# Reworking a minibinder against a MIP18 family-like protein

The target was a MIP18 family-like domain-containing protein from Alphaproteobacteria: MTEQAPPLEGTPLIAPSSTEHPLYDSVVEACRSVYDPEIPVNIYDLGLVYTIRIDDEGAVDVTMTLTAPGCPVAGEMPGWVAAAIEPLPGVKQVDVDLTWEPQWGMEMMSDEARLELGFM

The starting design was a 93-residue minibinder: SAYLVRMVKERADRMTPTEATRWLEREVERSRREGRADMLWALFLGALRLFEILKLELKKDPGNRERARNIERLRVLTRYAYEASQAAAAANQ

The predicted pose of the binder on its target:
């Protein structure tokens, strides 16, 4: 049985993230400014952001996914996320990586979003 | 697939919200019976999309009872379509 760090706000499976870093909340809010091109929900609450790592130098590494691979604008979304994070005070460098593992599902949405849909 | 997701979105966008909600319900049930996991996934995303759109629209016009009814139907359908897509995918494996 694998022990994992507690999930972040209903974000499943993906750990670790730098939740204690002073910039963490600001980076999350930056992610909340980026919207899925099809579903009018920000990518953080939709569960598309899997990890946020921030080092002591202010380098930010985000891993994220998409609801449907192969969408023509899908390749642009990591750039939109980076552009939202880069201007934050204290951020020195941003790398955003796209991953397809694990595959995104409803269980990755925030606790608030899942409650709205009656999913427990 | 991205093609099915786009097709569902475009089809629903050409309908009224009530028509789209009904159409999505019929397509989910048909796709469930036929075991079409990829179509169910696309329909799940389409239902979720419409659900979120109508919630935003209801905030602008809170007394719209037809919109409120469609929102509730889509809430149920979204969960149902998701579970059906997962069940169909498991059966095909």
């Amino acid at each position: 049985m694998t022990e994992q760090a507690p999930p972040l706000e209903g974000t499943p499976l993906i750990a670790p993230s730098s939740t204690e870093h002073p910039l963490y909340d600001s980076v999350v809010e930056a992610c909340r400014s980026v919207y899925d091109p099809e579903i009018p929900v920000n990518i953080y609450d939709l569960g598309l952001v899997y990890t946020i790592r921030i080092d002591d130098e202010g380098a930010v590494d985000v891993t994220m996914t998409l609801t449907a691979p192969g969408c023509p604008v899908a390749g642009e979304m990591p750039g939109w996320v980076a552009a939202a994070i880069e201007p934050l005070p204290g951020v020195k460098q941003v790398d955003v990586d796209l991953t397809w593992e694990p595959q995104w599902g409803m269980e990755m949405m925030s606790d608030e979003a899942r409650l709205e849909l009656g999913f427990m | 697939s991205a093609y099915l997701v786009r097709m569902v979105k475009e089809r629903a966008d050409r309908m009224t919200p009530t028509e789209a909600t009904r159409w999505l319900e019929r397509e989910v049930e048909r796709s469930r019976r036929e075991g079409r996991a990829d179509m169910l996934w696309a329909l799940f995303l389409g239902a979720l999309r419409l659900f979120e759109i109508l919630k935003l629209e209801l905030k602008k016009d809170p007394g719209n009872r037809e919109r409120a009814r469609n929102i509730e139907r889509l809430r149920v359908l979204t969960r149902y379509a998701y579970e059906a897509s997962q069940a169909a995918a498991a059966a095909n494996q």

Every structure here was modelled, and every binding outcome was predicted from those models rather than measured.

The binder's third helix lay against the target's Glu38 to Val41 loop and reached Trp104, Met106, Glu116 and Leu117. Its fourth helix met the target's Met106, Glu107 and the stretch from Glu116 to Phe119. The site thus mixed hydrophobic surfaces with acidic side chains.

Each step made one or two replacements in the parent, meaning the best binder design so far.

## 1. Position 75

With tyrosine in place of Arg75, the binder was predicted to rank far below the parent. The arginine, on helix 4, had rested against the target's Glu116 and Leu117, whereas the variant could not be placed reliably. A rigid, neutral ring may have suited this acidic spot less than a flexible, positive chain.

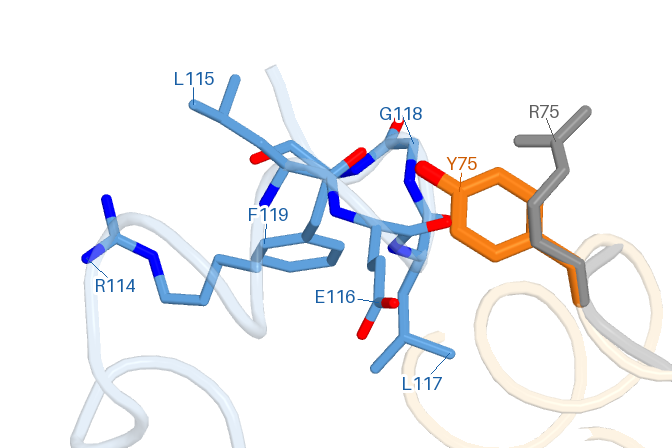
Tyrosine (orange) in place of Arg75 (gray) is overlaid on the parent's pose, with target residues Arg114 to Phe119 in blue. Dashes in these pictures mark polar contacts in a single prediction; only those that persist from model to model count as bonds in the text.

## 2. Position 75

Histidine in place of Arg75 greatly destabilized the modelled complex. No dependable arrangement emerged to compare with arginine's contacts at the target's Glu116 and Leu117. Histidine is shorter and mostly uncharged, so both replacements pointed to a need for reach, positive charge or both.

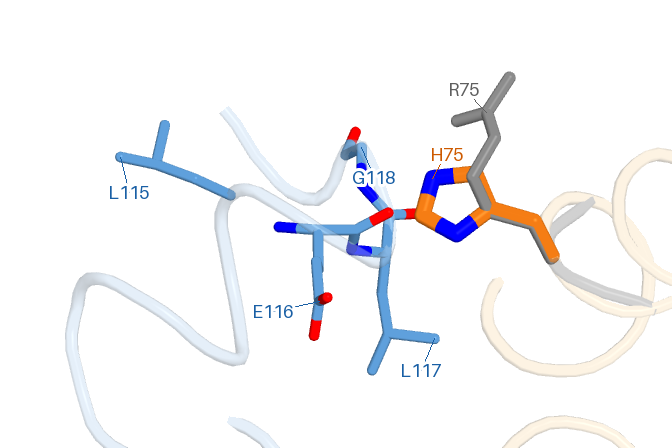
Histidine in place of Arg75 is overlaid on the parent's pose beside target residues Leu115 to Gly118.

## 3. Position 56

The variant with tyrosine in place of Leu56 was predicted to bind more weakly than the parent. Leucine had leaned on the target's Pro40, but tyrosine found no lasting partner, perhaps because of its bulk. Gains elsewhere did not compensate: binder Trp41 hydrogen-bonded to the backbone of target Thr67, and binder Leu48 met target Met109.

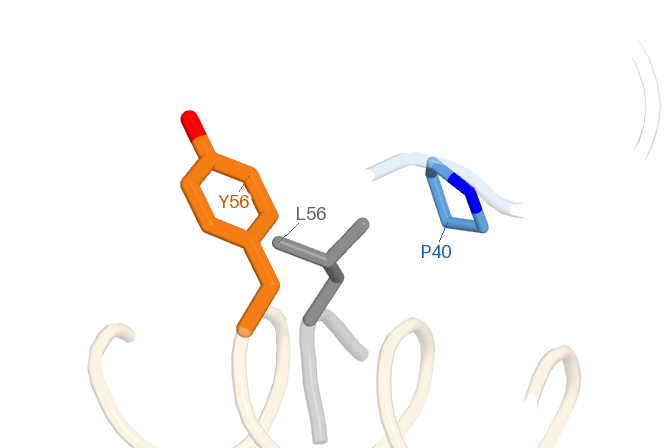
Tyrosine in place of Leu56 is shown with target Pro40.

## 4. Position 56

With asparagine in place of Leu56, binding was expected to be comparable, and the parent stayed. Asparagine only grazed the target's Pro40, and binder Tyr82 lost contact with target Phe119. Close packing here therefore seemed dispensable, suggesting that tyrosine's trouble had been size or shape.

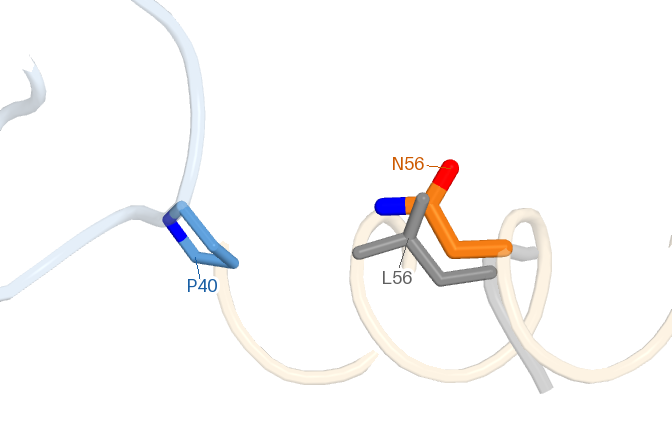
Asparagine in place of Leu56 is shown with target Pro40.

## 5. Positions 49 and 82

With tyrosine in place of Arg49 and histidine in place of Tyr82, predicted affinity came out far behind the parent's. Arg49 had hydrogen-bonded to the backbone of target Glu38, while Tyr82 had bonded to target Glu107 and covered Met106 and Phe119. The variant had no trustworthy placement, and either replacement could have been responsible.

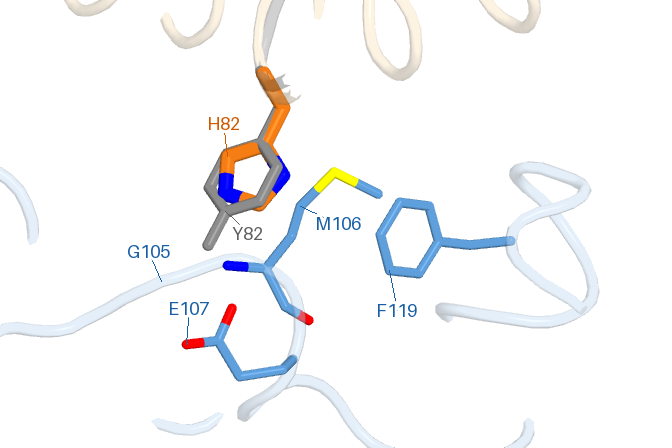
Histidine in place of Tyr82 is overlaid on the parent's pose near target Gly105, Met106, Glu107 and Phe119.

## 6. Positions 49 and 55

With lysine in place of Arg49 and arginine in place of Lys55, the binder's computed hold loosened sharply. The parent had a hydrogen bond from Arg49 to the backbone of target Glu38 and a salt bridge from Lys55 to target Glu116; the variant's contacts were uncertain. Both replacements preserved charge, so side-chain geometry probably mattered in at least one position.

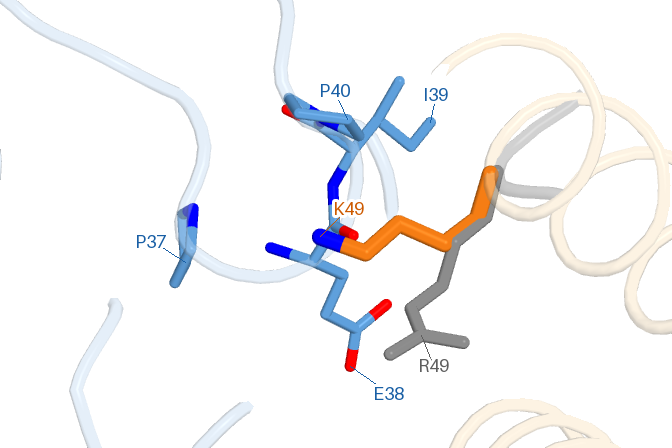
Lysine in place of Arg49 is overlaid on the parent's pose beside target residues Pro37 to Pro40.

## 7. Position 45

With alanine in place of Leu45, the binder ranked far below the parent in predicted binding. Leucine had pressed against the target's Trp104, and without it the model settled on no clear arrangement. Alanine's methyl group was probably too small to cover that broad ring.

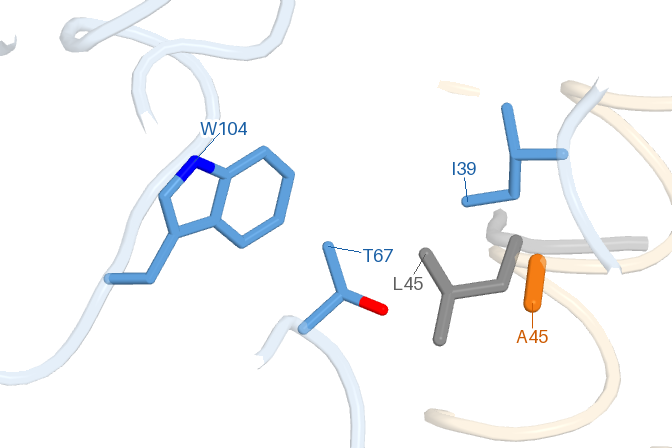
Alanine in place of Leu45 is shown with target Ile39, Thr67 and Trp104.

## 8. Position 48

Isoleucine in place of Leu48 destabilized the predicted complex. Leucine had sat against the target's Ile39, whereas isoleucine merely brushed its Pro40, Leu117 and Phe119. The binder shifted: Ala2 left target Gly70, and Phe44 and Leu45 both left target Trp104, the former for Phe119 and the latter for Glu38 and Ile39. Branching closer to the backbone may have spoiled a snug fit.

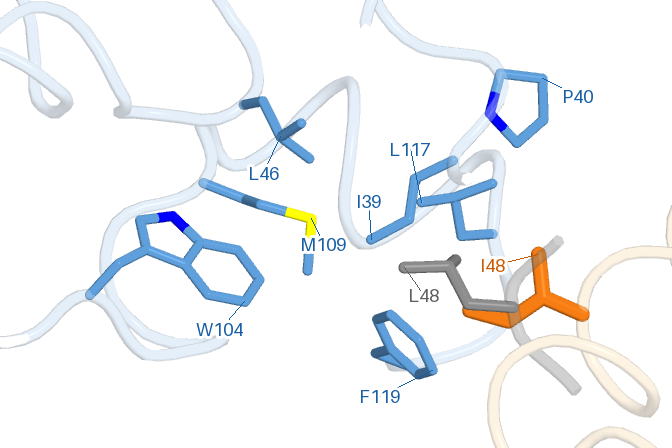
Isoleucine in place of Leu48 is shown among target residues including Ile39, Pro40, Trp104, Leu117 and Phe119.

## 9. Position 85

The variant with tyrosine in place of Ser85 was predicted to bind much more tightly, and it became the parent. Serine, on helix 4, had made no consistent contact, but tyrosine hydrogen-bonded to the target's Gln103. Its ring probably carried a hydroxyl across a gap that serine could not span. Binder Lys55 stopped nestling against target Glu116 but kept the salt bridge.

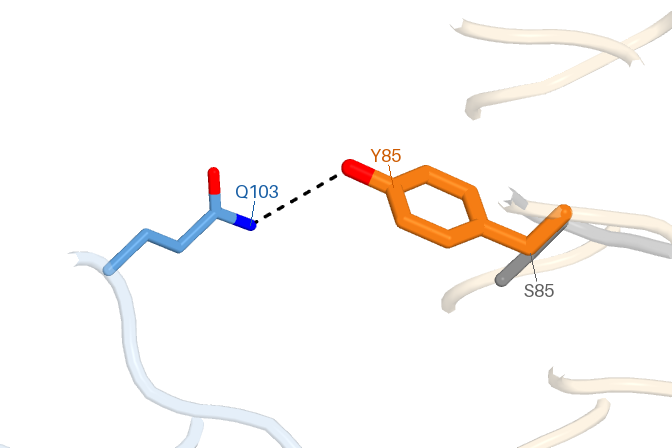
Tyrosine in place of Ser85 is shown with target Gln103.

## 10. Positions 82 and 83

With serine in place of Tyr82 and arginine in place of Glu83, binding was expected to be far poorer. In this parent, Tyr82 lay across target Gly105 to Glu107, hydrogen-bonding to Glu107 and the Met106 backbone, while Glu83 only skimmed target Phe119. The variant could not be positioned convincingly. Losing the ring seemed the likelier cause, though neither replacement was tested alone.

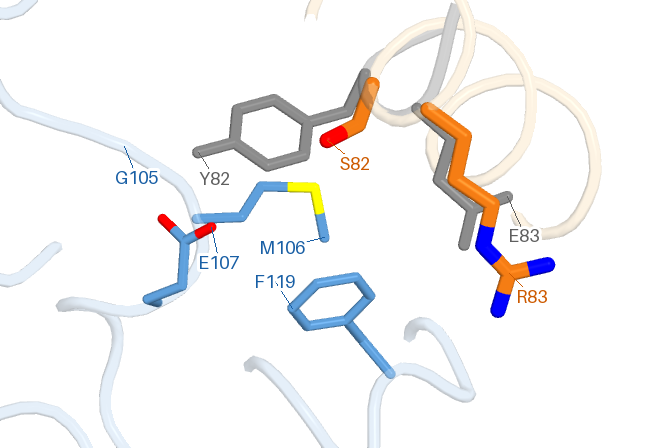
Serine in place of Tyr82 and arginine in place of Glu83 are overlaid on the parent's pose near target Gly105 to Glu107 and Phe119.

## 11. Positions 9 and 85

With aspartate in place of Lys9 and threonine in place of Tyr85, computed affinity fell far behind the parent's. Lys9 had formed a salt bridge with target Glu38, and Tyr85 had reached target Gln103. The new complex was too uncertain to read, but charge repulsion and threonine's short reach could each have contributed.

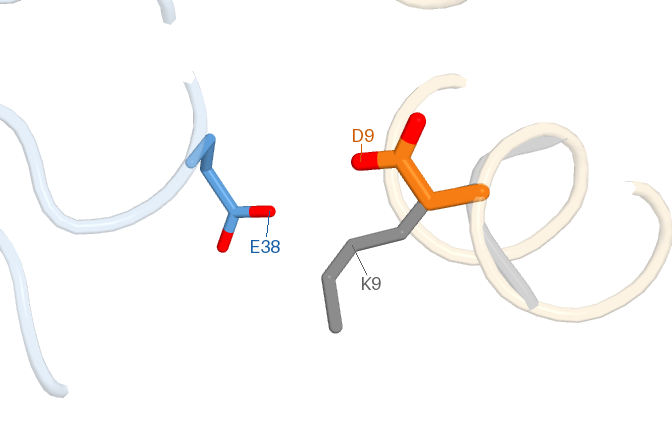
Aspartate in place of Lys9 is overlaid on the parent's pose near target Glu38.

## 12. Position 55

With glutamate in place of Lys55, the binder's predicted hold loosened greatly. The salt bridge to target Glu116 vanished, and the glutamate, presumably repelled, found no stable partner. Binder Glu52 lost target Ile39, binder Thr78 lost target Leu117, and binder Arg75 traded its packing against Glu116 for a hydrogen bond to that residue's backbone.

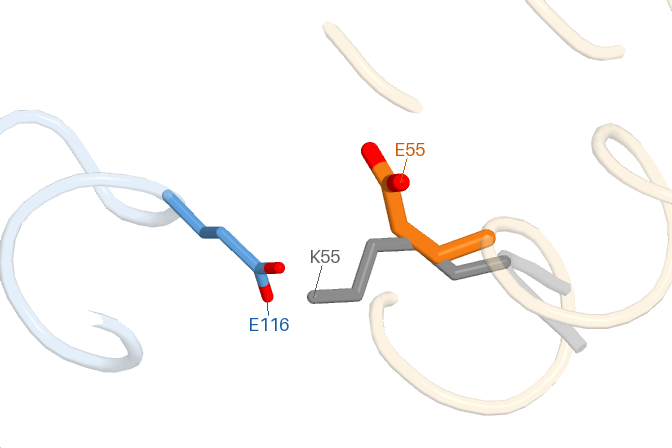
Glutamate in place of Lys55 is shown with target Glu116.

## 13. Position 44

With leucine in place of Phe44, the binder was predicted to rank far below the parent. Phenylalanine had spanned the target's Trp104 and Met106, and the variant found no reliable seat. Hydrophobicity alone was apparently insufficient where a flat ring could meet both an aromatic neighbour and a methionine.

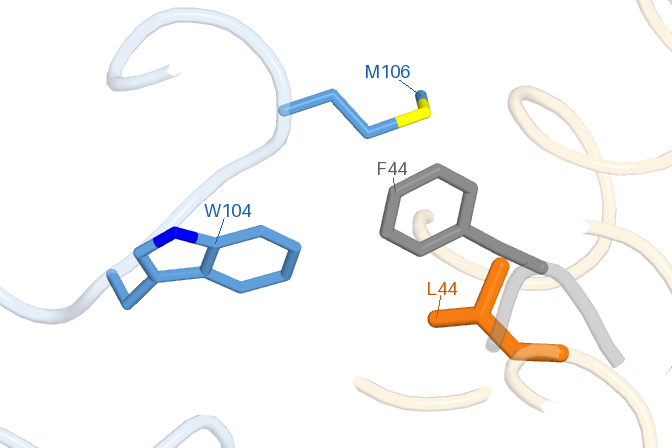
Leucine in place of Phe44 is shown with target Trp104 and Met106.

## 14. Positions 41 and 52

Tyrosine in place of Trp41 and phenylalanine in place of Glu52 stabilized the modelled complex, and both were carried forward. Trp41 had touched target Trp104; Tyr41 instead rested on target Thr67 and hydrogen-bonded to its backbone. Glu52 had sat against the target's hydrophobic Ile39, Pro40 and Val41, close to its negative Glu116. Phe52 kept the Pro40 and Val41 contacts without that like charge.

Either replacement might explain the gain. It came even though binder Arg75 lost contact with target Glu116, and binder Arg79 with target Gly118.

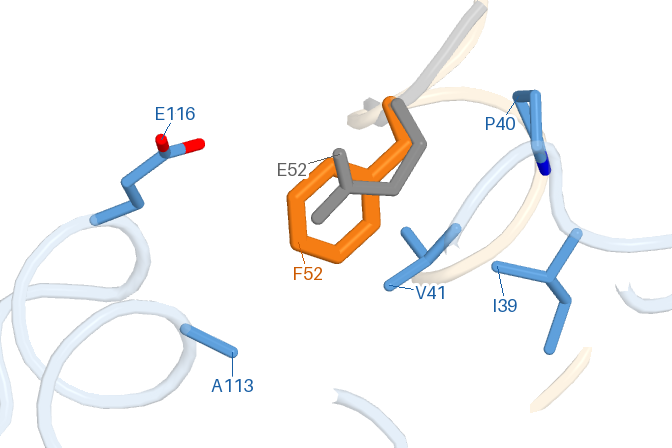
Phenylalanine in place of Glu52 is shown with target Ile39, Pro40, Val41, Ala113 and Glu116.

## 15. Positions 36 and 88

The variant with aspartate in place of Arg36 and valine in place of Ala88 was predicted to bind about as well as the parent, which was retained. Neither the loop position 36 nor position 88 on helix 4 engaged the target before or after. Binder Arg79 regained its hydrogen bond to the backbone of target Gly118, without evident benefit.

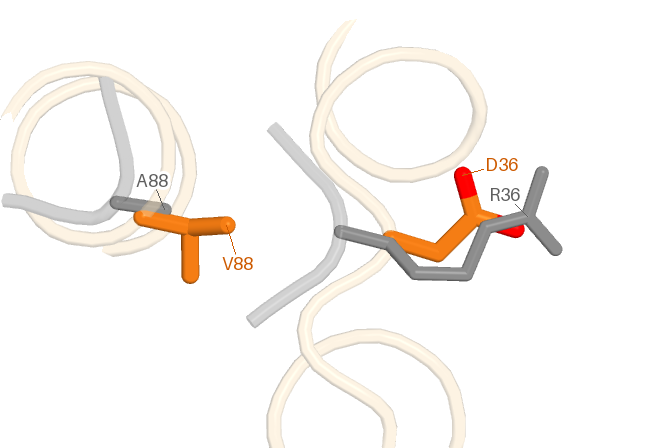
Aspartate in place of Arg36 and valine in place of Ala88 are shown with no target residue close enough to draw.

## 16. Position 13

With glutamate in place of Asp13, binding was expected to be comparable, so the parent stood. Neither side chain on helix 1 made a persistent target contact, which probably left the extra length with nothing to do.

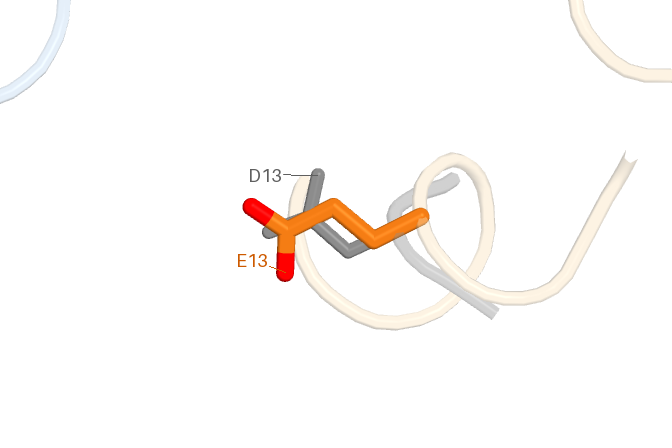
Glutamate in place of Asp13 is shown with no target residue nearby.

## 17. Positions 49 and 82

With glutamine in place of Arg49 and phenylalanine in place of Tyr82, predicted affinity came out behind the parent's. Glutamine preserved the contact and backbone hydrogen bond with target Glu38. Phenylalanine still covered target Gly105 to Glu107 but lost the hydrogen bonds to Met106 and Glu107. The missing hydroxyl was a plausible cause, although removing a positive charge beside Glu38 could also have mattered.

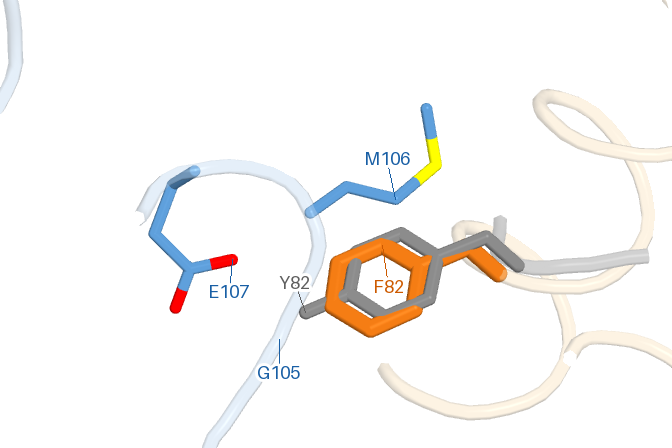
Phenylalanine in place of Tyr82 is shown with target Gly105, Met106 and Glu107.

## 18. Position 92

With glutamine in place of Asn92, the binder's computed hold was essentially unchanged, and the replacement was not kept. Near the end of the binder chain, neither amide found a regular partner on the target.

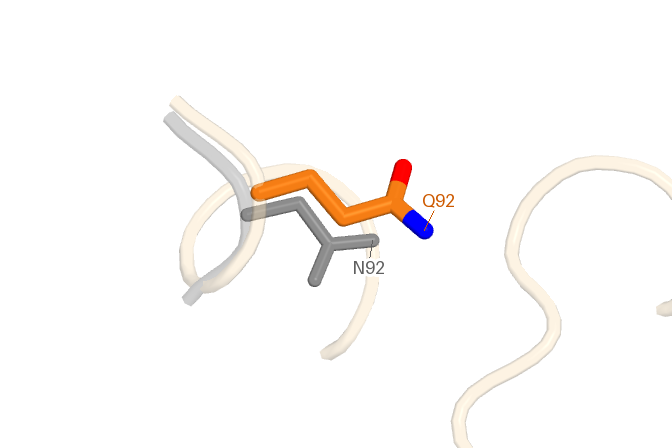
Glutamine in place of Asn92 is shown with no target residue in range.

## 19. Position 4

With aspartate in place of Leu4, the binder was predicted to rank alongside the parent, which again stayed. Neither residue held a target contact from this spot on helix 1, probably explaining why such different chemistry was tolerated.

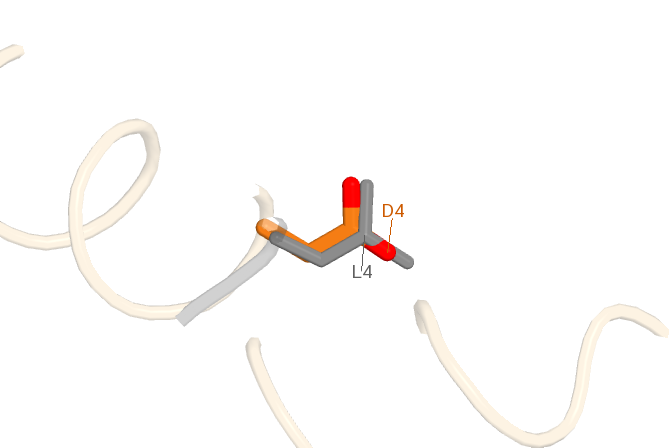
Aspartate in place of Leu4 is shown with no target residue close by.

## The final design

The best design overall came from step 14: SAYLVRMVKERADRMTPTEATRWLEREVERSRREGRADMLYALFLGALRLFFILKLELKKDPGNRERARNIERLRVLTRYAYEAYQAAAAANQ

It carried tyrosine in place of Trp41, phenylalanine in place of Glu52 and tyrosine in place of Ser85. Its predicted binding was far better than the starting design's, and its interface was modelled with confidence.

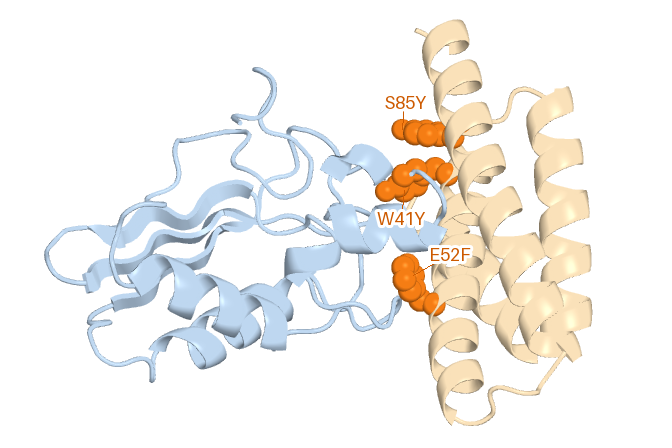
The final complex shows the target in pale blue, the binder in pale orange and the side chains that differ from the start as orange spheres.

## What this target wanted from a binder

The predictions favored a closely fitted hydrophobic face on helix 3: an aromatic ring at binder position 44 against target Trp104 and Met106, leucine at 45 against Trp104, and leucine at 48 against target Ile39 and Leu117. Binder Tyr41 and Phe52 were favored as a pair, meeting the target at Thr67 and at Pro40 and Val41, respectively.

Around that face, they favored long polar side chains. On helix 4, Tyr82 offered a ring and a hydroxyl to target Met106 and Glu107, while Tyr85, the only replacement to help on its own, reached target Gln103. Arginine was preferred at binder position 75, beside target Leu117. Binder Lys9 and Arg49 looked worth keeping next to target Glu38, though neither was changed alone.

Replacements away from the interface made little predicted difference. The things to avoid were smaller or differently branched side chains in the hydrophobic centre, rings at binder positions 56 and 75, and a negative charge at 55 facing target Glu116, even though the Lys55 salt bridge was not among the final contacts.